Case study of an antibody Fv against a bacterial plasmid stabilization protein

The target was a bacterial plasmid stabilization protein: MKKVIFLPQAEQEMNQAAIFYDKHRQGLGREFLSMIKKGTDAISINPISYPIQRNGIRRILVGRFPYGIMYCDEEEQIVVIAVMHLHRAPDYWIHRVSEQASEYR

The starting Fv, numbered sequentially along each chain, was: VH: EVQLVESGGGLVQPGGSLRLSCAASEFSVDDYMMSWVRQAPGKGLEWVSVIDPADEISYADSVKGRFTISRDNSKNTLYLQMNSLRAEDTGVYYCARMERMAFDYWGQGTLVTVSS VL: DIQMTQSPSSLSASVGDRVTITCQASQDIISNLNWYQQKPGKAPKLLIFDANNLGTGVPSRFSASGSGTDFTFTISSLQPEDIATYYCHQTGSLPYTFGQGTRLEIK

Predicted structure:
């Protein structure tokens, strides 16, 4: 199982979504985070199972919520690039990938 | 065994109203994205409306202002209030649950006929 | 709105044939595409979600691929019970839209 880490922007997106759901209904944010945990556990076990989106970045869907986990499968770790609401622009996270890709040519 | 059972369809004149119900079992309607999808006789599928666990709602342009999606969590039931009905609203109306952005369970459908 | 165009509109094939249906989106939807089977008088049934994932209990003869705007659905060896209309469905943007359907018949 590979270690899963979150970029700061992805962690912020996850936390903001959980707060949004709790504000609507007590405990709904915890349910959202549980689905995120299930998603990250699944990609840690088999990171190549999920469709490539763009620039080699893959996505796993977050159960019953309209969210996806955008991630990069690296040699030693999995990096979560975004926790993305699916009705936002599909490529707003692409700049987050550029910094890591520039270290390898 | 997840089940969705629609009811409330029938024959109505143009300009009339109907309220469709969808009773769910084995899951809570307030925990999932829920949709109405319709199918005109002999035609394809058309998405009508969705409500998500945060009560965010969207409608197809063809029904905005005339149809209202809602749910009653105490009865575990999804509703579609249809007002100002038109002939082009005729069809079978399906209740559907969404998971992983796909309709994983569908009801049997209820027929709405709008005819003078 | 994103328009979904299926090809062909109808086809006939023999038991055991490989059947291919395509679906084209008017805009990039990445992998946000599903496939449903609908038999006459019945509700649709989910076969494939998120472009290429098999739904629970769906036979392995069904498969799908694609991303962006071009998607393919395949039945590797057609069975008599596969007579149905098949629909693609995009969820990349609201309003969600379906292809016009492909009617599959057995020769």
């Amino acid at each position: 199982m590979k270690k899963v880490i979150f970029l700061p922007q992805a962690e912020q997106e996850m936390n903001q979504a959980a707060i949004f759901y709790d504000k609507h209904r007590q405990g709904l944010g915890r349910e959202f985070l549980s689905m995120i945990k299930k998603g990250t556990d699944a990609i840690s076990i088999n990171p190549i199972s999920y469709p490539i989106q763009r620039n080699g970045i893959r996505r796993i869907l977050v159960g019953r919520f309209p969210y996806g986990i955008m991630y990069c499968d690296e040699e030693e770790q999995i990096v979560v690039i975004a926790v993305m609401h699916l009705h936002r622009a599909p490529d707003y996270w692409i700049h987050r990938v550029s910094e890591q890709a520039s270290e390898y040519r | 065994e997840v089940q969705l059972v629609e009811s409330g369809g029938g024959l109505v004149q143009p300009g009339g109203s109907l309220r469709l119900s969808c009773a769910a079992s084995e899951f809570s309607v307030d925990d999932y994205m829920m949709s109405w999808v319709r199918q005109a006789p002999g035609k394809g599928l058309e998405w009508v409306s969705v409500i998500d666990p945060a009560d965010e709602i969207s409608y197809a342009d063809s029904v905005k202002g005339r149809f209202t999606i809602s749910r009653d969590n105490s009865k575990n039931t999804l509703y579609l209030q249809m007002n100002s009905l038109r002939a082009e609203d005729t069809g079978v109306y399906y209740c559907a649950r969404m998971e992983r952005m796909a309709f994983d369970y569908w009801g049997q459908g209820t027929l709405v006929t709008v005819s003078s | 709105d994103i328009q979904m165009t299926q090809s062909p509109s109808s086809l006939s094939a023999s038991v055991g044939d490989r059947v291919t249906i395509t679906c084209q989106a008017s805009q990039d939807i990445i992998s946000n595409l599903n496939w449903y089977q609908q038999k006459p008088g019945k509700a649709p049934k989910l076969l494939i979600f998120d472009a290429n994932n098999l739904g629970t209990g769906v036979p392995s003869r069904f498969s799908a691929s694609g991303s962006g705007t071009d998607f393919t659905f395949t039945i590797s060896s057609l069975q008599p019970e596969d007579i149905a209309t098949y629909y693609c469905h995009q969820t990349g943007s609201l309003p969600y839209t379906f292809g016009q359907g492909t009617r599959l018949e057995i020769k």

All structures and effects of mutation described here were inferred from computed predictions, not measured.

The first variant combined light S31T and L94F. Light S31 had rested against target P51 and hydrogen-bonded to Q53 and R59, while light L94 lay against target H87. With both mutations in place, the target was predicted to be engaged better than by the starting design, and this became the baseline. Both new residues kept the old contacts, although heavy P53 and D55 lost their hydrogen bonds to target H24. The larger side chains may have fitted more snugly, but the contacts did not explain the gain.

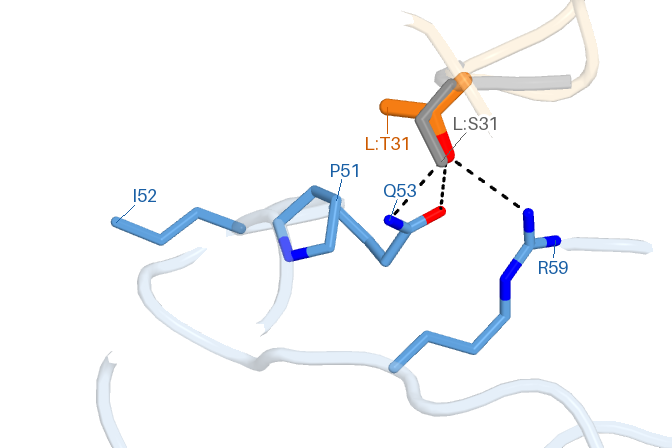
Light S31T beside target P51, Q53 and R59, with the old side chain gray, the new one orange and the target's residues blue. Throughout, dashed lines are the polar contacts of just the one model drawn; the text follows the consensus of the predictions, so the two can differ.

Heavy R100N changed a CDR-H3 residue that had lain against target L61 and G63, with a backbone-to-backbone hydrogen bond to G63. Against the baseline, modelled binding was stronger, and the mutation was kept. Asparagine retained that bond and the L61 contact, adding a side-chain hydrogen bond to the G63 backbone, and the bonds to target H24 returned. A short amide probably suited the exposed backbone better than a long cation did so near target R59 and R64.

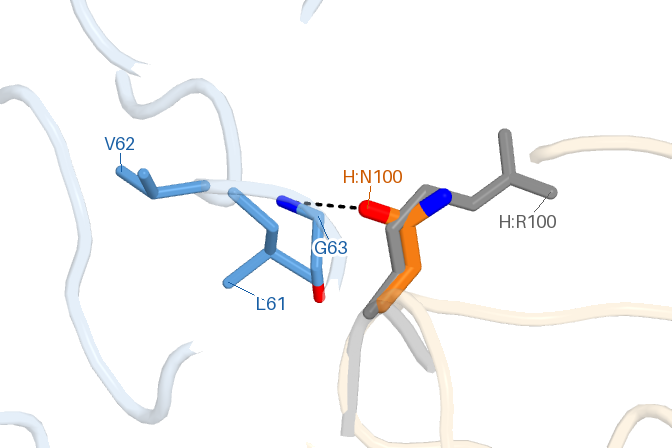
Heavy R100N beside target L61, V62 and G63.

Next came heavy D30E and P53I with light G92L. Heavy D30 had formed a salt bridge with target R25, heavy P53 had touched target L28 and F65, and light G92 had only grazed target L86 and H87. The variant was predicted to leave the Fv better able to bind, and all three mutations were carried forward. Heavy E30 kept the salt bridge and also lay along R25, heavy I53 extended its packing to target R64, and light L92 remained peripheral. Fuller packing by the heavy chain was a plausible cause, though no mutation was tested alone.

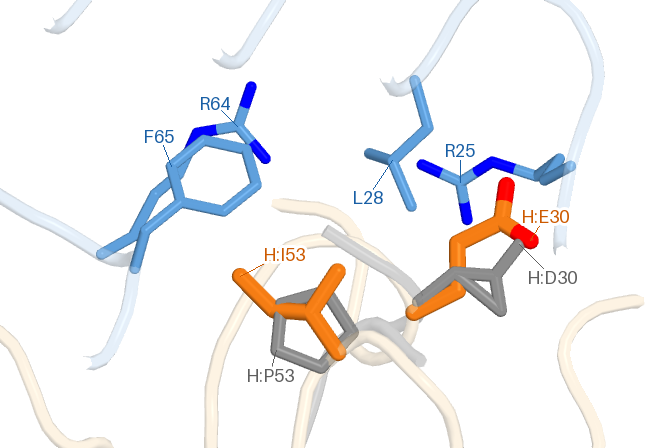
Heavy P53I and D30E among target R25, L28, R64 and F65.

Light N53Q and F94D followed. Light N53 had scarcely reached target S49 and P51, whereas light F94 sat against target H87. With this pair included, the Fv was expected to outbind the baseline, and the variant replaced it. Light Q53 hydrogen-bonded to the backbone of target S49 and packed against Y50 and P51, while light D94 made no lasting contact. Glutamine's extra reach may have helped, and the ring against H87 appeared dispensable.

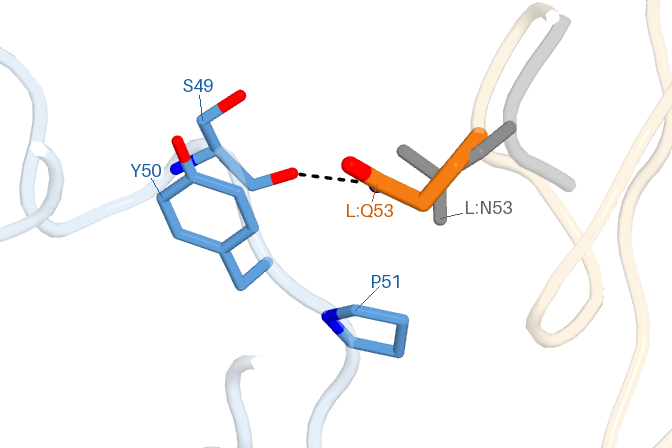
Light N53Q beside target S49, Y50 and P51.

Heavy Y32R and E99D altered residues that had leaned on target R64 and G63, respectively. The computed hold on the target was about unchanged, and the baseline stood. Arginine still lay against R64, and aspartate kept the G63 contact while adding a hydrogen bond to the R64 backbone. Either both mutations mattered little, or the new bond offset the cost of placing like charges together.

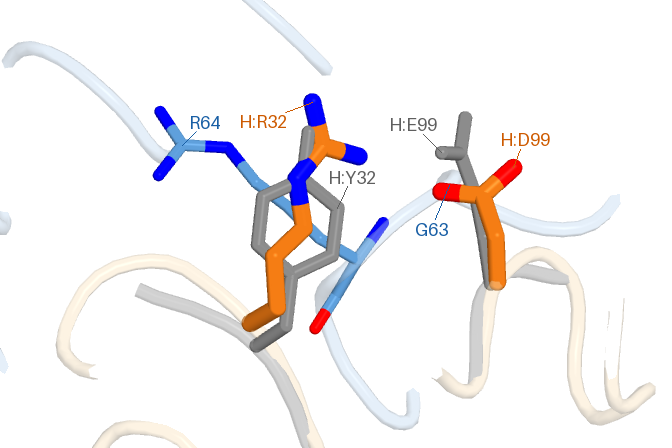
Heavy E99D and Y32R beside target G63 and R64.

Heavy N100H was then combined with light I30K and D50H. Heavy N100 had bonded to the backbone of target G63, light I30 had packed against target Q53, R54 and P90, and light D50 had formed a salt bridge with target R59. With these in place, predicted engagement was far worse than the baseline's, and the variant was dropped. Heavy H100 lost the side-chain bond to G63, light K30 traded its packing for a salt bridge with target D91, and light H50 made only a hydrogen bond to R59. Light D28 also lost its salt bridge to target R54. The new ion pair seemingly could not repay these losses.

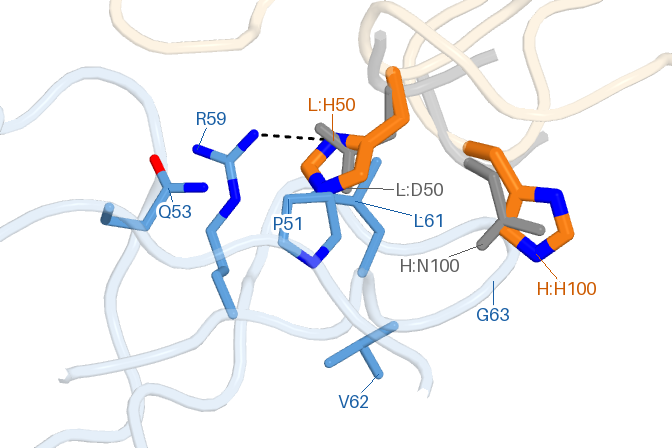
Light D50H and heavy N100H near target P51, R59, L61 and G63.

Heavy Y32S and light Q53L replaced the ring against target R64 and the amide that reached target S49, Y50 and P51. Modelled binding was roughly equivalent to that of the baseline, which was retained. Serine made no stable contact, though heavy E99 now touched R64, and leucine kept only P51. Neither the ring nor the hydrogen bond to S49 seemed essential, which cautioned against crediting the earlier gain to that bond.

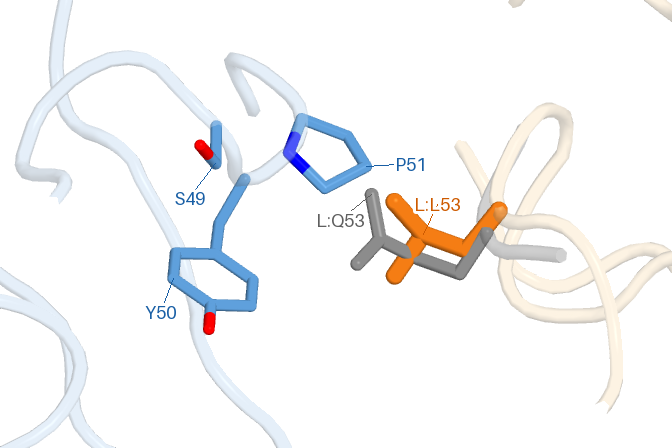
Light Q53L beside target S49, Y50 and P51.

Light D28L, made alone, replaced the aspartate paired with target R54. The variant was predicted to leave the Fv less able to bind and was set aside. Leucine found no steady partner, and light I30 and D50 lost their packing on target R54 and P51, respectively. The salt bridge probably both attracted the arginine and helped seat the neighboring light-chain residues.

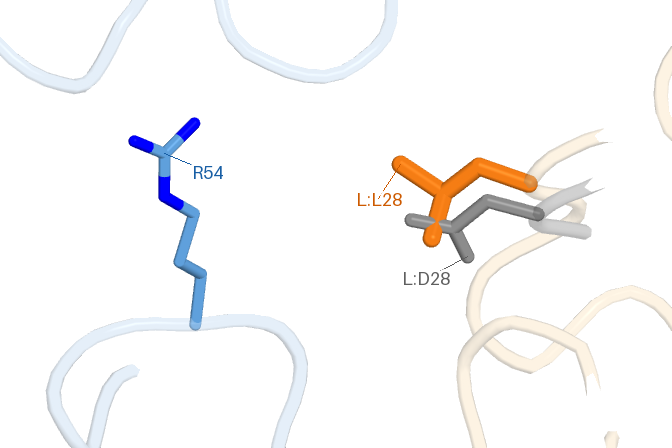
Light D28L beside target R54.

Heavy D55N and light D28T each replaced an aspartate, the former hydrogen-bonded to target H24 and the latter paired with target R54. With both included, the Fv was expected to underperform the baseline, so neither was kept. Both new residues lost steady contact with the target. A polar but neutral side chain apparently could not replace the charge at light 28, and since losing that charge was already costly, the share due to heavy D55N remained unclear.

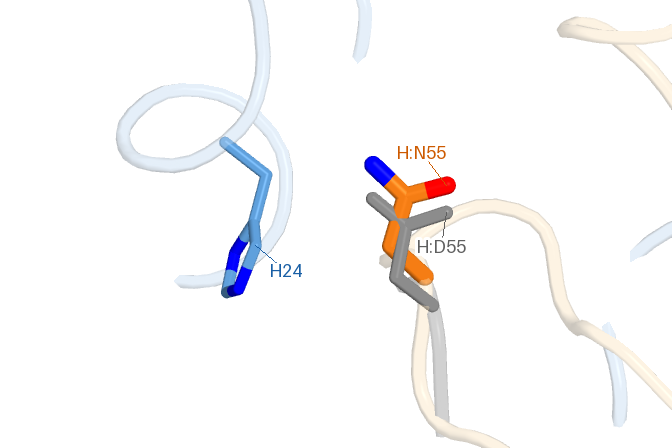
Heavy D55N beside target H24.

Another variant brought together heavy D31W and A54H with light I30R. Heavy D31 had made salt bridges with target R25 and R64, heavy A54 had sat against target F20, and light I30 had touched target Q53, R54 and P90. The predicted hold on the target was far weaker, and the variant was rejected. No reliable complex emerged, so its contacts could not be read. Lost charge pairing, crowding at F20 and a cation beside R54 were all possible causes.

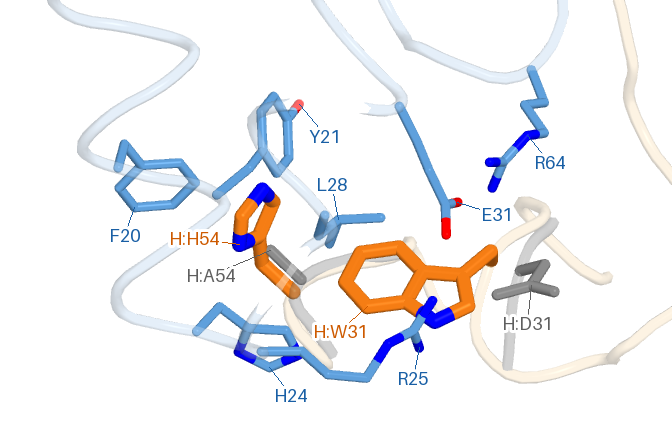
Heavy D31W and A54H laid onto the baseline's pose, near target F20, H24, R25 and R64.

Light T31F and D50M changed residues that both touched target P51 and R59, the threonine hydrogen-bonding to Q53 and R59 and the aspartate forming a salt bridge with R59. With these mutations, the target was predicted to be engaged far worse than by the baseline, which stayed. Phenylalanine packed against target P51 and I52, and methionine against P51 and L61, but neither bonded to R59. Nonpolar contact was probably a poor exchange for satisfying that charged side chain.

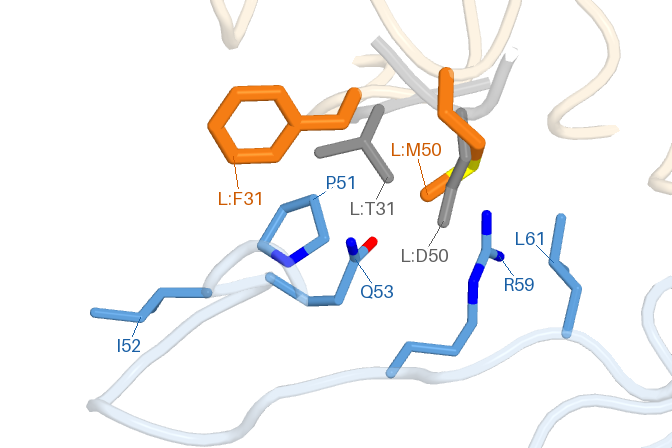
Light T31F and D50M among target P51, I52, Q53, R59 and L61.

Heavy D55S and light D50R replaced the aspartates that engaged target H24 and R59, respectively. Against the baseline, computed binding was far weaker, and the pair was discarded. The variant could not be placed on the target with confidence. Repulsion between the new arginine and R59 was a likely contributor. Every variant lacking light D50 had fared much worse, although each carried other mutations too.

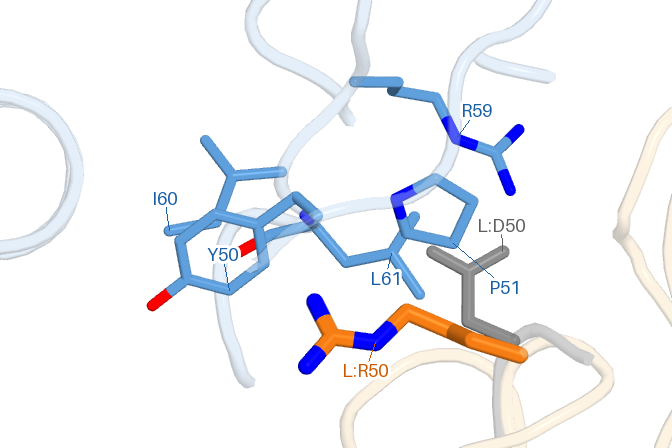
Light D50R near target P51, R59 and L61.

Heavy D31S and Y32F were tried with light T31Q. Heavy D31 had paired with target R25 and R64, heavy Y32 had lain against R64, and light T31 had hydrogen-bonded to target Q53 and R59. The variant was predicted to leave the Fv far less able to bind and was not pursued. Serine kept only a backbone hydrogen bond to R64, phenylalanine packed as tyrosine had, and glutamine exchanged the threonine's bonds for one to the backbone of target I52. Since heavy 32 had tolerated larger changes, the lost salt bridges and hydrogen bonds were the likelier causes.

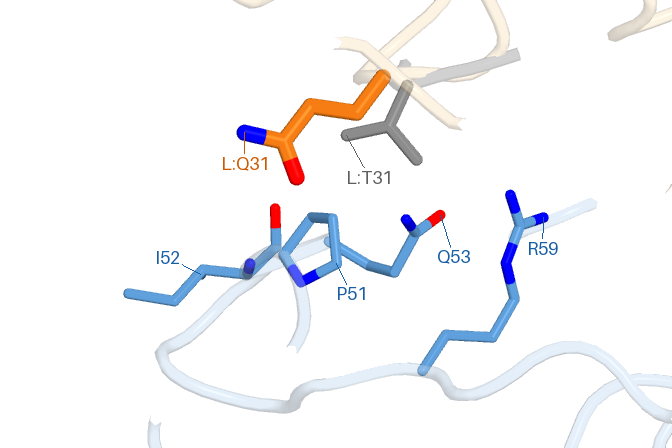
Light T31Q beside target P51, I52, Q53 and R59.

Heavy E99Y and light D28W put aromatic rings in place of acids that had touched target G63 and R54, respectively. With these included, the Fv was expected to fall short of the baseline, which again stood. Tyrosine lay against target G63 and R64, and tryptophan against R54 and P90, while light I30 lost contact with R54. Packing against this arginine apparently did not substitute for pairing with its charge, though the tyrosine may also have contributed.

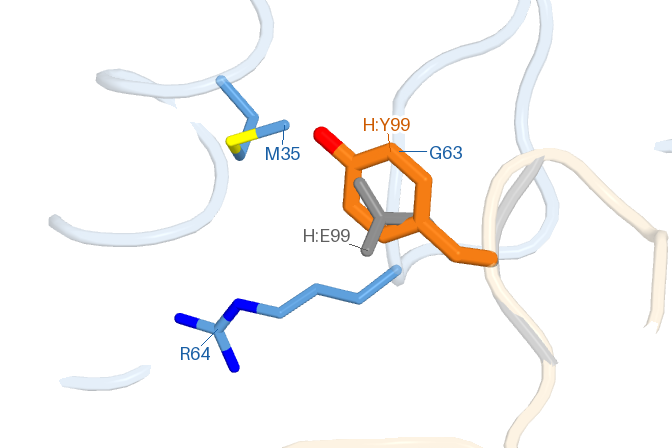
Heavy E99Y beside target G63 and R64.

Heavy M101W and light I30D changed residues that had packed against target P66 and L86, and against target Q53, R54 and P90, respectively. The modelled hold on the target was weaker, and neither mutation was adopted. Tryptophan added contact with target H87, and aspartate gave up its packing for a salt bridge with R54. Elsewhere, heavy D31 lost its salt bridge to target R64, and heavy I53 its backbone bond to target H24. The bulky ring may have shifted the heavy chain, or the isoleucine's packing may have been worth more than another ion pair.

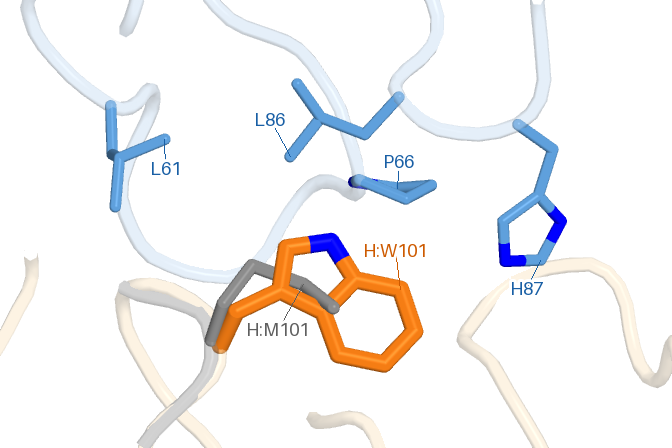
Heavy M101W among target L61, P66, L86 and H87.

The best design overall was therefore the fourth variant, which differed from the start by heavy D30E, P53I and R100N and light S31T, N53Q, G92L and L94D. It had a confidently modelled interface and was predicted to bind far better than the starting Fv.

Its sequence was: VH: EVQLVESGGGLVQPGGSLRLSCAASEFSVEDYMMSWVRQAPGKGLEWVSVIDIADEISYADSVKGRFTISRDNSKNTLYLQMNSLRAEDTGVYYCARMENMAFDYWGQGTLVTVSS VL: DIQMTQSPSSLSASVGDRVTITCQASQDIITNLNWYQQKPGKAPKLLIFDANQLGTGVPSRFSASGSGTDFTFTISSLQPEDIATYYCHQTLSDPYTFGQGTRLEIK

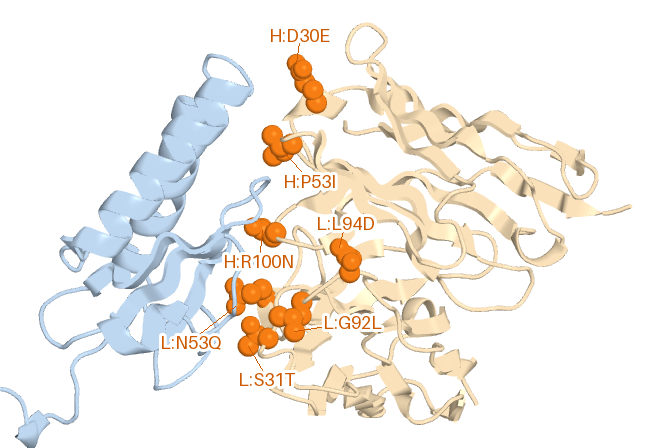
The final complex, with the target pale blue, the Fv pale orange and the side chains that differ from the start shown as orange spheres.

Taken together, the predictions favored acidic side chains facing the target's arginines: light D28 at R54, light D50 at R59, heavy E30 at R25, and heavy D31 at R25 and R64. Of these, only light D28 was tested in isolation. They also favored compact polar residues, with heavy N100 bonding to the backbone of target G63 and light T31 to target Q53 and R59. Moderately sized nonpolar residues supplied the packing in the best design: heavy I53 against target L28 and F65, heavy M101 against P66 and L86, and light I30 against Q53, R54 and P90. Heavy 32 and light 53 and 94 appeared more forgiving. The changes to avoid, on these predictions, were neutralizing or reversing the acids that pair with arginines, putting a charge at light 30, and trading established polar bonds for bulk, even where the larger residue touched more of the target.